# Shaping a minibinder against a Pseudomonas PAAR domain-containing protein

The binder covers a largely hydrophobic surface on a PAAR domain-containing protein from Pseudomonas. There, a short strand and neighbouring loops offer exposed backbone for hydrogen bonds, among aromatic, aliphatic and acidic side chains.

Target sequence: MLPLVRVGDSMSPFGGEVLEGHYEAFGQPVACVGDQARCELHGLTHIAEGTSVAIMDGKLVALHGHECDCGCTLVSSLAASFMVVAP

Starting binder, 69 residues: QLRNLLVGILLKDEDGNETLYEVYREDKNTLKVVRRDSDGSRTEEEFPADEDFSVEFYKEDGIPKVTVN

All structures and changes in binding described here come from computer prediction, with nothing measured at the bench.

At the start, the binder's first strand makes backbone hydrogen bonds with target E24, M83 and V85, while its fifth strand pairs with target V53, I55 and D57. Each candidate carries substitutions in the binder and is compared with the reference, the best design so far.

## The first and fifth strands

Q: First-strand L6 lies against target V85 and bonds to its backbone, while L10 touches target F26. What do L6P and L10F do?

A: The candidate is predicted to bind worse and is dropped. F10 still meets F26, and P6 touches target M1, M83 and V85, but the backbone bond is gone. Proline has no amide hydrogen to donate, which may explain the loss.

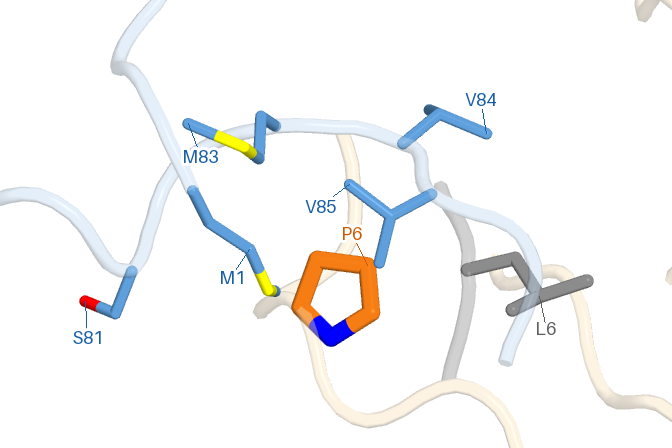
L6P near target M1, M83 and V85, with the old side chain overlaid in gray, the new one in orange and target residues in blue. Only one of the repeated predictions is pictured each time, with dashes for its possible hydrogen bonds; some don't hold up in repeat predictions, and the text doesn't count them.

Q: What about I9F and Y58N, where I9 rests on target L4 and A25, and the backbone of fifth-strand Y58 bonds to target Y23?

A: Predicted binding is far worse, so the reference stands. No reliable arrangement of the complex emerges. Phenylalanine may be too bulky at position 9, though either substitution could be responsible.

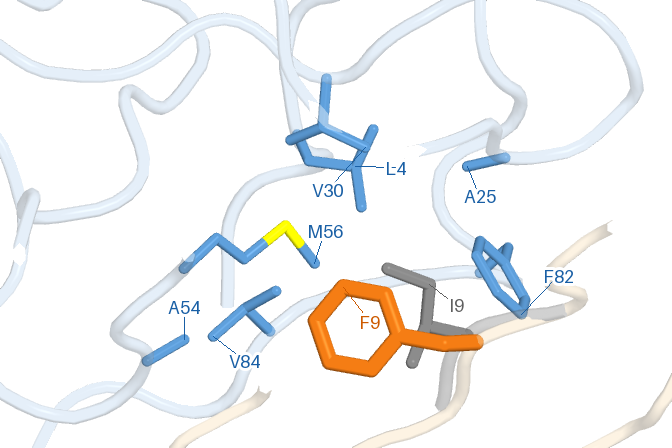
I9F among target L4, A25, M56 and V84.

Q: I9W and Y58M alter the same contacts, and K59M replaces a lysine lying against target Y23. How do they fare?

A: This candidate is also predicted to bind far worse and is discarded. Its placement is too uncertain to show contacts, so crowding by tryptophan is only a possibility.

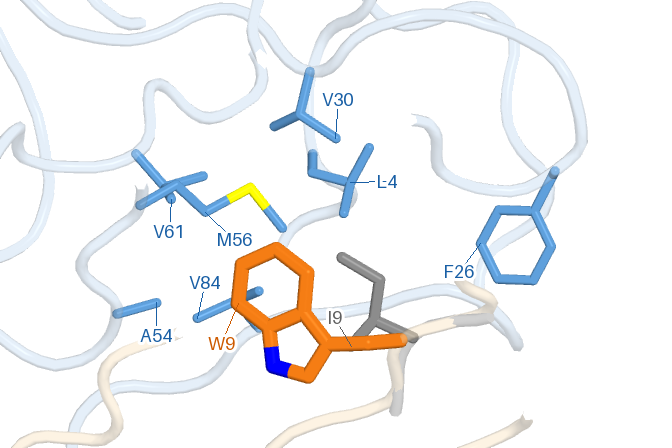
I9W among target L4, F26, M56 and V84.

Q: L10 touches target F26, and fifth-strand E56 touches target I55. What follows from L10P and E56D?

A: The pair is predicted to bind better and becomes the reference. Both new residues keep their partners, while binder I9 and L11 gain contact with target M56, and binder F57 with target Y23. Proline may hold the first strand in a shape that seats its neighbours more closely, though D56 could contribute.

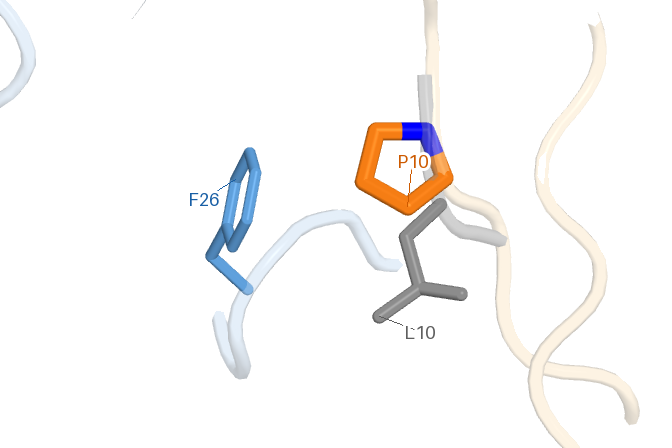
L10P beside target F26.

Q: First-strand G8 now only grazes target F82 and M83, while K12 holds target E24 through packing, a backbone bond and a salt bridge. What do G8A and K12R bring?

A: Predicted binding is better, and both are carried forward. A8 makes the backbone bond to M83 seen in the starting design, perhaps because alanine is less flexible than glycine. R12 keeps every link to E24. Binder P10, L11 and E18 also gain contact with target F82, Y23 and F26, respectively.

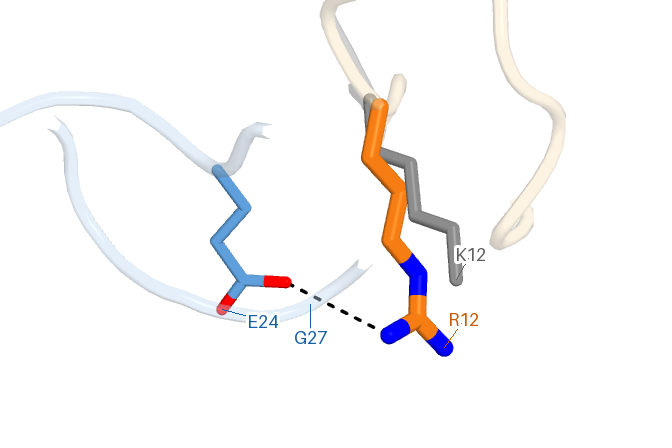
K12R beside target E24 and G27.

Q: R12 pairs with target E24, and fifth-strand S54 skims target S52, V53 and I55. F57 touches target M56 and bonds through its backbone to target Y23, I55 and D57. What happens with R12Y, S54L and F57Y?

A: The candidate is predicted to bind far worse and is set aside. L54 gains hydrophobic contacts, but Y12 cannot form the salt bridge and Y57 loses the bonds to Y23 and D57. These losses plausibly outweigh the added packing.

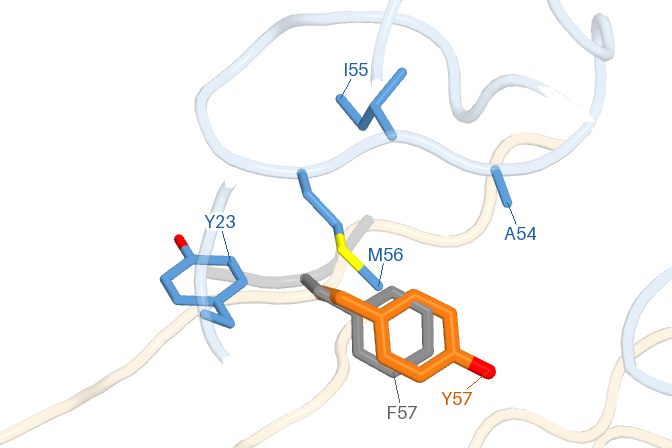
F57Y near target Y23, I55 and M56.

Q: What if F57H changes that same phenylalanine, while E18L replaces a second-strand glutamate touching target F26?

A: Binding is predicted to be far worse, and neither is kept. The binder has no dependable placement. Histidine, smaller and more polar than phenylalanine, may suit target M56 poorly, but its effect cannot be separated from that of E18L.

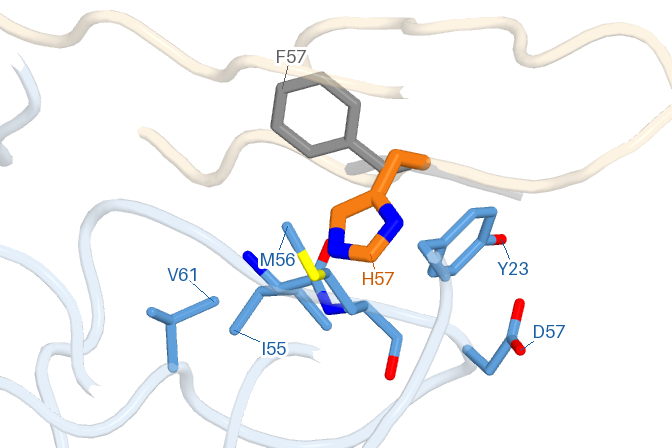
F57H, overlaid on the reference pose, near target Y23, M56 and D57.

Q: I9 now contacts target L4, M56 and V84, and D56 lies against target I55. How do I9V and D56R compare?

A: Predicted binding is about the same, so the reference stays. V9 retains only L4, R56 still meets I55, and binder S54 gains a bond to the backbone of target S52. Charge at position 56 seems to matter little, unless the two effects cancel.

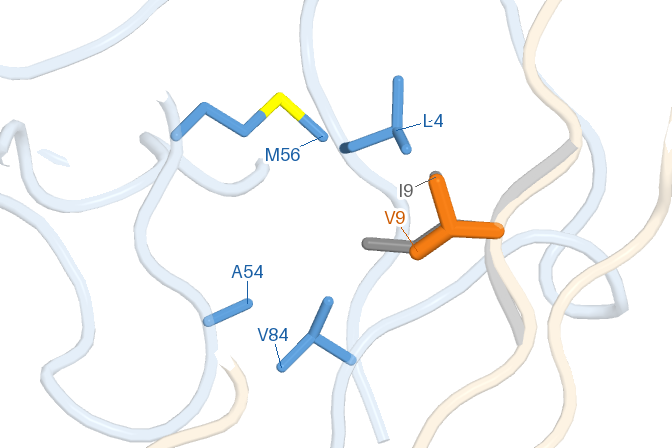
I9V among target L4, A54, M56 and V84.

Q: D56 touches target I55, while K59 lies against target Y23 and bonds to it through the backbone. What comes of D56L and K59I?

A: The pair is predicted to bind far worse and is dropped. The binder sits differently, with L56 against target M1, M83, V84 and V85, and I59 against target V53. A greasier fifth strand may favor a competing arrangement.

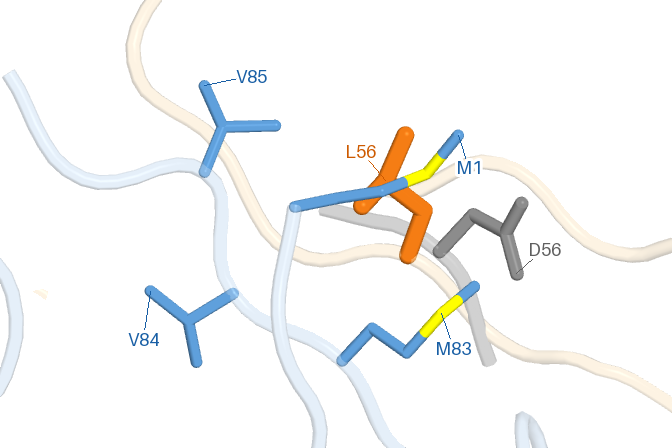
D56L, with the old binder overlaid, near target M1, M83, V84 and V85.

## The first strand and the binder's loops

Q: Loop residue R3 has no steady partner, and P10 touches target F26 and F82. What is the effect of R3E and P10L?

A: Predicted binding is worse, leaving the reference in place. L10 keeps F26 but loses F82, and second-strand E18 and L20 lose their contacts with F26 and F82, respectively. This suggests that proline helps position both strands against the two rings.

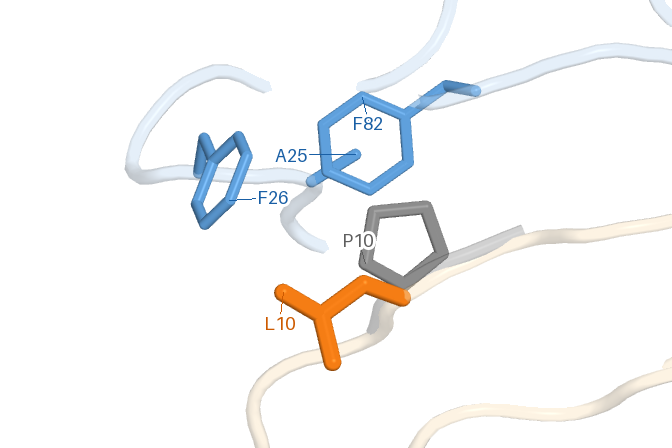
P10L beside target A25, F26 and F82.

Q: First-strand V7 touches target V84, whereas fourth-strand E45 and loop residue D61 make no lasting contact. What do V7M, E45T and D61N do?

A: The candidate is predicted to bind better, and all three enter the reference. M7 reaches target V53 and A54 as well as V84, although binder L11 loses target Y23. T45 and N61 stay off the interface, so methionine's longer reach is the likeliest cause, though it is not tested alone.

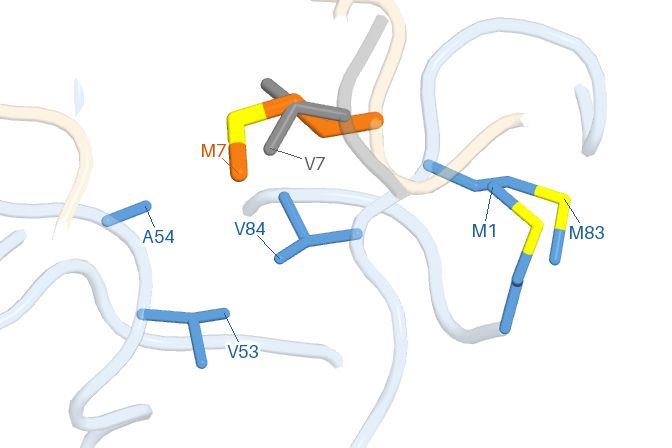
V7M among target V53, A54 and V84.

Q: M7 spans target V53, A54 and V84, L11 touches target M56, and loop residue F53 touches target V53. How about M7I, L11V and F53L?

A: Together they are predicted to bind far worse, and none is kept. I7 retains methionine's partners, but V11 trades M56 for target Y23, L53 hardly reaches the target, and binder L6 stops packing against target V85. The smaller side chains at 11 and 53 may leave hydrophobic surface uncovered.

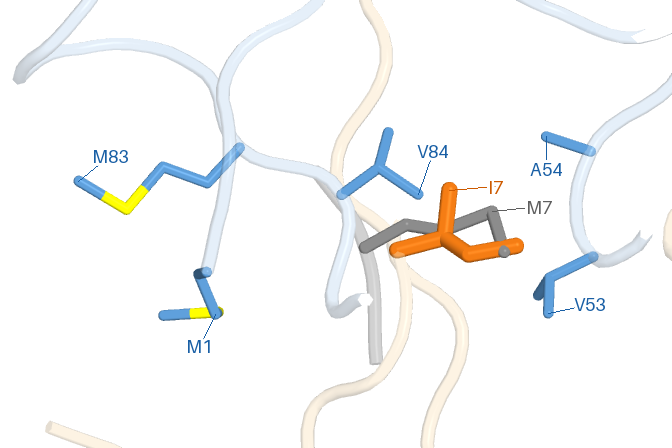
M7I among target V53, A54 and V84.

Q: Loop residue L5 touches target M1. What if L5F accompanies M7L and L11F, which alter the contacts just described?

A: Predicted binding is again far worse, and the reference holds. F5 keeps M1, but L7 reaches only target V84, and F11 moves from target M56 to Y23. Binder F57 also loses its bond to Y23. Shape seems to matter here as well as hydrophobicity.

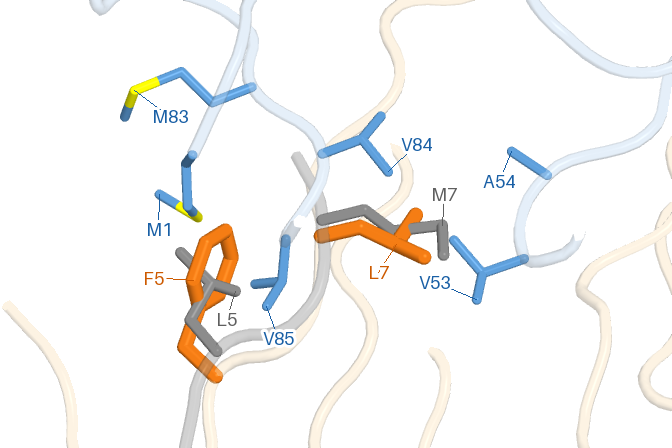
M7L and L5F near target M1, V53, A54 and V84.

Q: With L11 against target M56 and R12 paired with target E24, what do L11K and R12K change?

A: The candidate is predicted to bind far worse and is discarded. K11 leaves M56 for target Y23, and K12 keeps the backbone bond but lacks the salt bridge. Lysine at 12 forms that bridge in the starting design, so suspicion falls more on placing a charge at hydrophobic position 11.

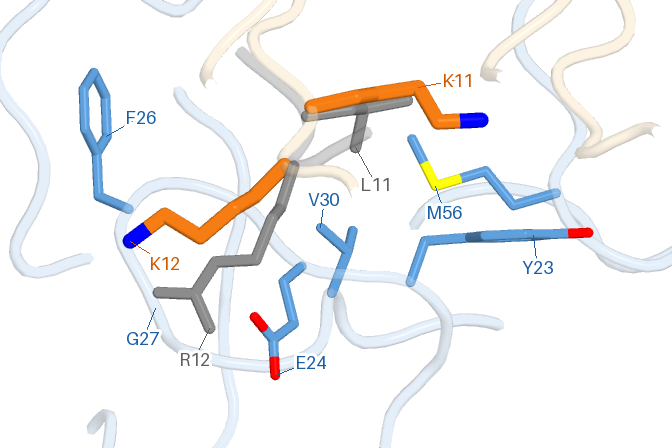
R12K and L11K near target Y23, E24 and M56.

Q: Loop residues R3, S38 and D50 have no steady contact with the target. What results from R3E, S38A and D50G?

A: Predicted binding is essentially unchanged, and they are not adopted. The new residues also stay clear of the interface. This points to P10L as the likelier cause of the earlier decline alongside R3E.

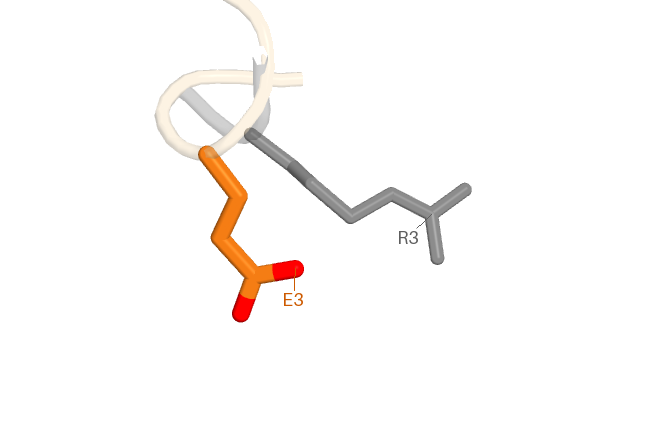
R3E, with no target residue close enough to draw.

## Contacts around target Y23, E24 and F26

Q: I9 touches target L4 and V84, R12 pairs with target E24, and S54 now touches target V53. How do I9W, R12F and S54F fare?

A: They are predicted to bind far worse and are dropped. No trustworthy complex is available to explain why, but phenylalanine cannot form the salt bridge, and tryptophan may crowd position 9.

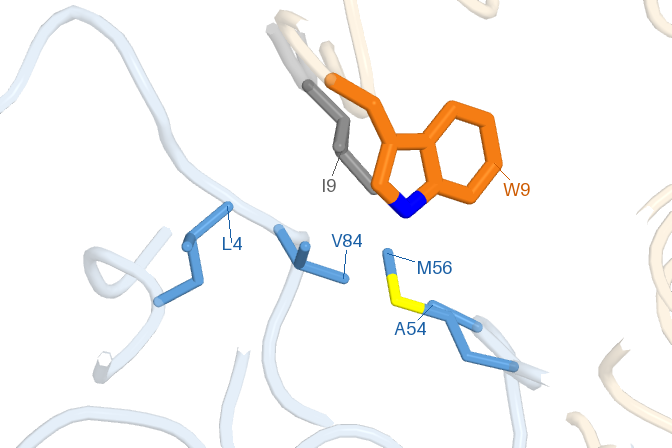
I9W, overlaid on the reference pose, among target L4, A54, M56 and V84.

Q: What about R12W, F57S and Y58F, given that R12 holds target E24, F57 lies against target Y23 and M56, and the backbone of Y58 bonds to Y23?

A: Far worse binding is predicted, so the reference stays. The binder's position is unresolved. Losing both the positive charge at 12 and the ring at 57 is a plausible cause.

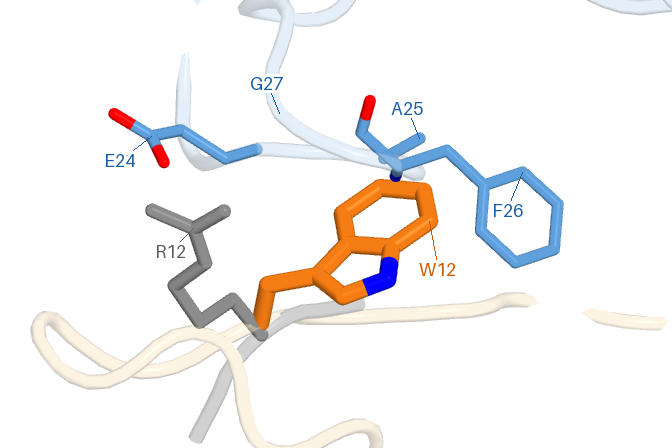
R12W, overlaid on the reference pose, beside target E24, A25 and F26.

Q: E18 touches target F26 and bonds to its backbone, while Y58 bonds to target Y23. What do E18D and Y58L do?

A: This candidate is predicted to bind far worse and is not kept. It finds no reliable placement. Aspartate may be too short to reach F26. Y58 bonds through its backbone, so its contacts do not explain why its side chain would matter.

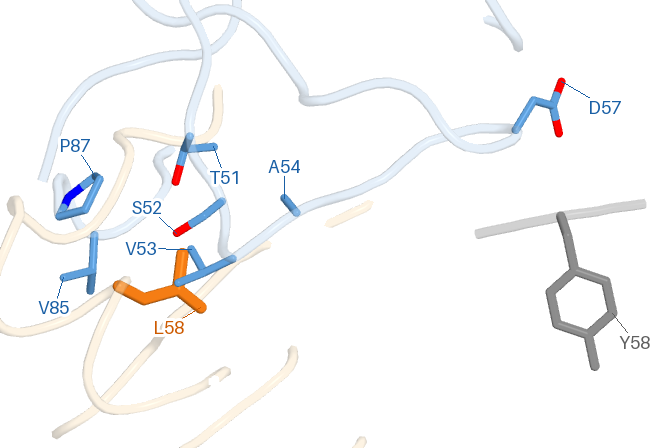
Y58L, overlaid on the reference pose, near target S52, V53, A54 and D57.

## The interface as a whole

The best design carries V7M, G8A, L10P, K12R, E45T, E56D and D61N. It is predicted to bind far better than the start, with a confidently modelled interface.

Final binder: QLRNLLMAIPLRDEDGNETLYEVYREDKNTLKVVRRDSDGSRTETEFPADEDFSVDFYKENGIPKVTVN

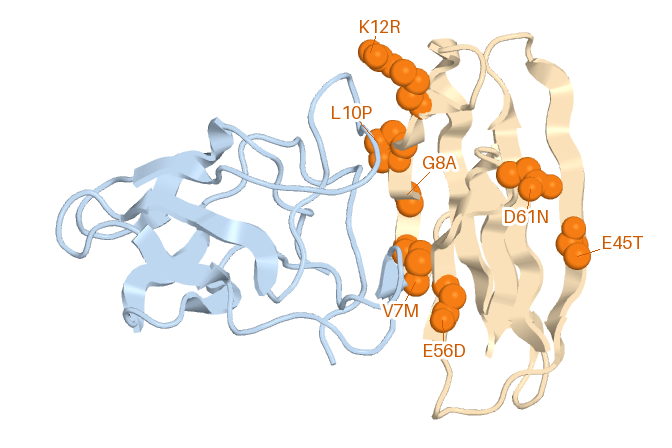
The final complex, with the target in pale blue, the binder in pale orange and side chains that differ from the start as orange spheres.

The predictions favor two binder strands anchored by backbone hydrogen bonds: positions 6, 8 and 12 pair with target V85, M83 and E24, and positions 55 and 57 with target V53, I55 and D57.

Along the first strand, they favor a long, flexible methionine at 7, alanine at 8, a modest aliphatic residue at 9, proline at 10 against target F26 and F82, leucine at 11 against target M56, and a positive charge at 12 for target E24. Elsewhere, they favor keeping binder E18 beside target F26, F53 on target V53, F57 against target Y23 and M56, and tyrosine at 58. Position 56 appears to accept either charge.

They disfavor proline at 6, aromatic residues at 9 or 12, replacements for L11, F57 or Y58, and hydrophobic residues at 56 and 59 together. Because every candidate combines substitutions, each preference at a single position remains an inference.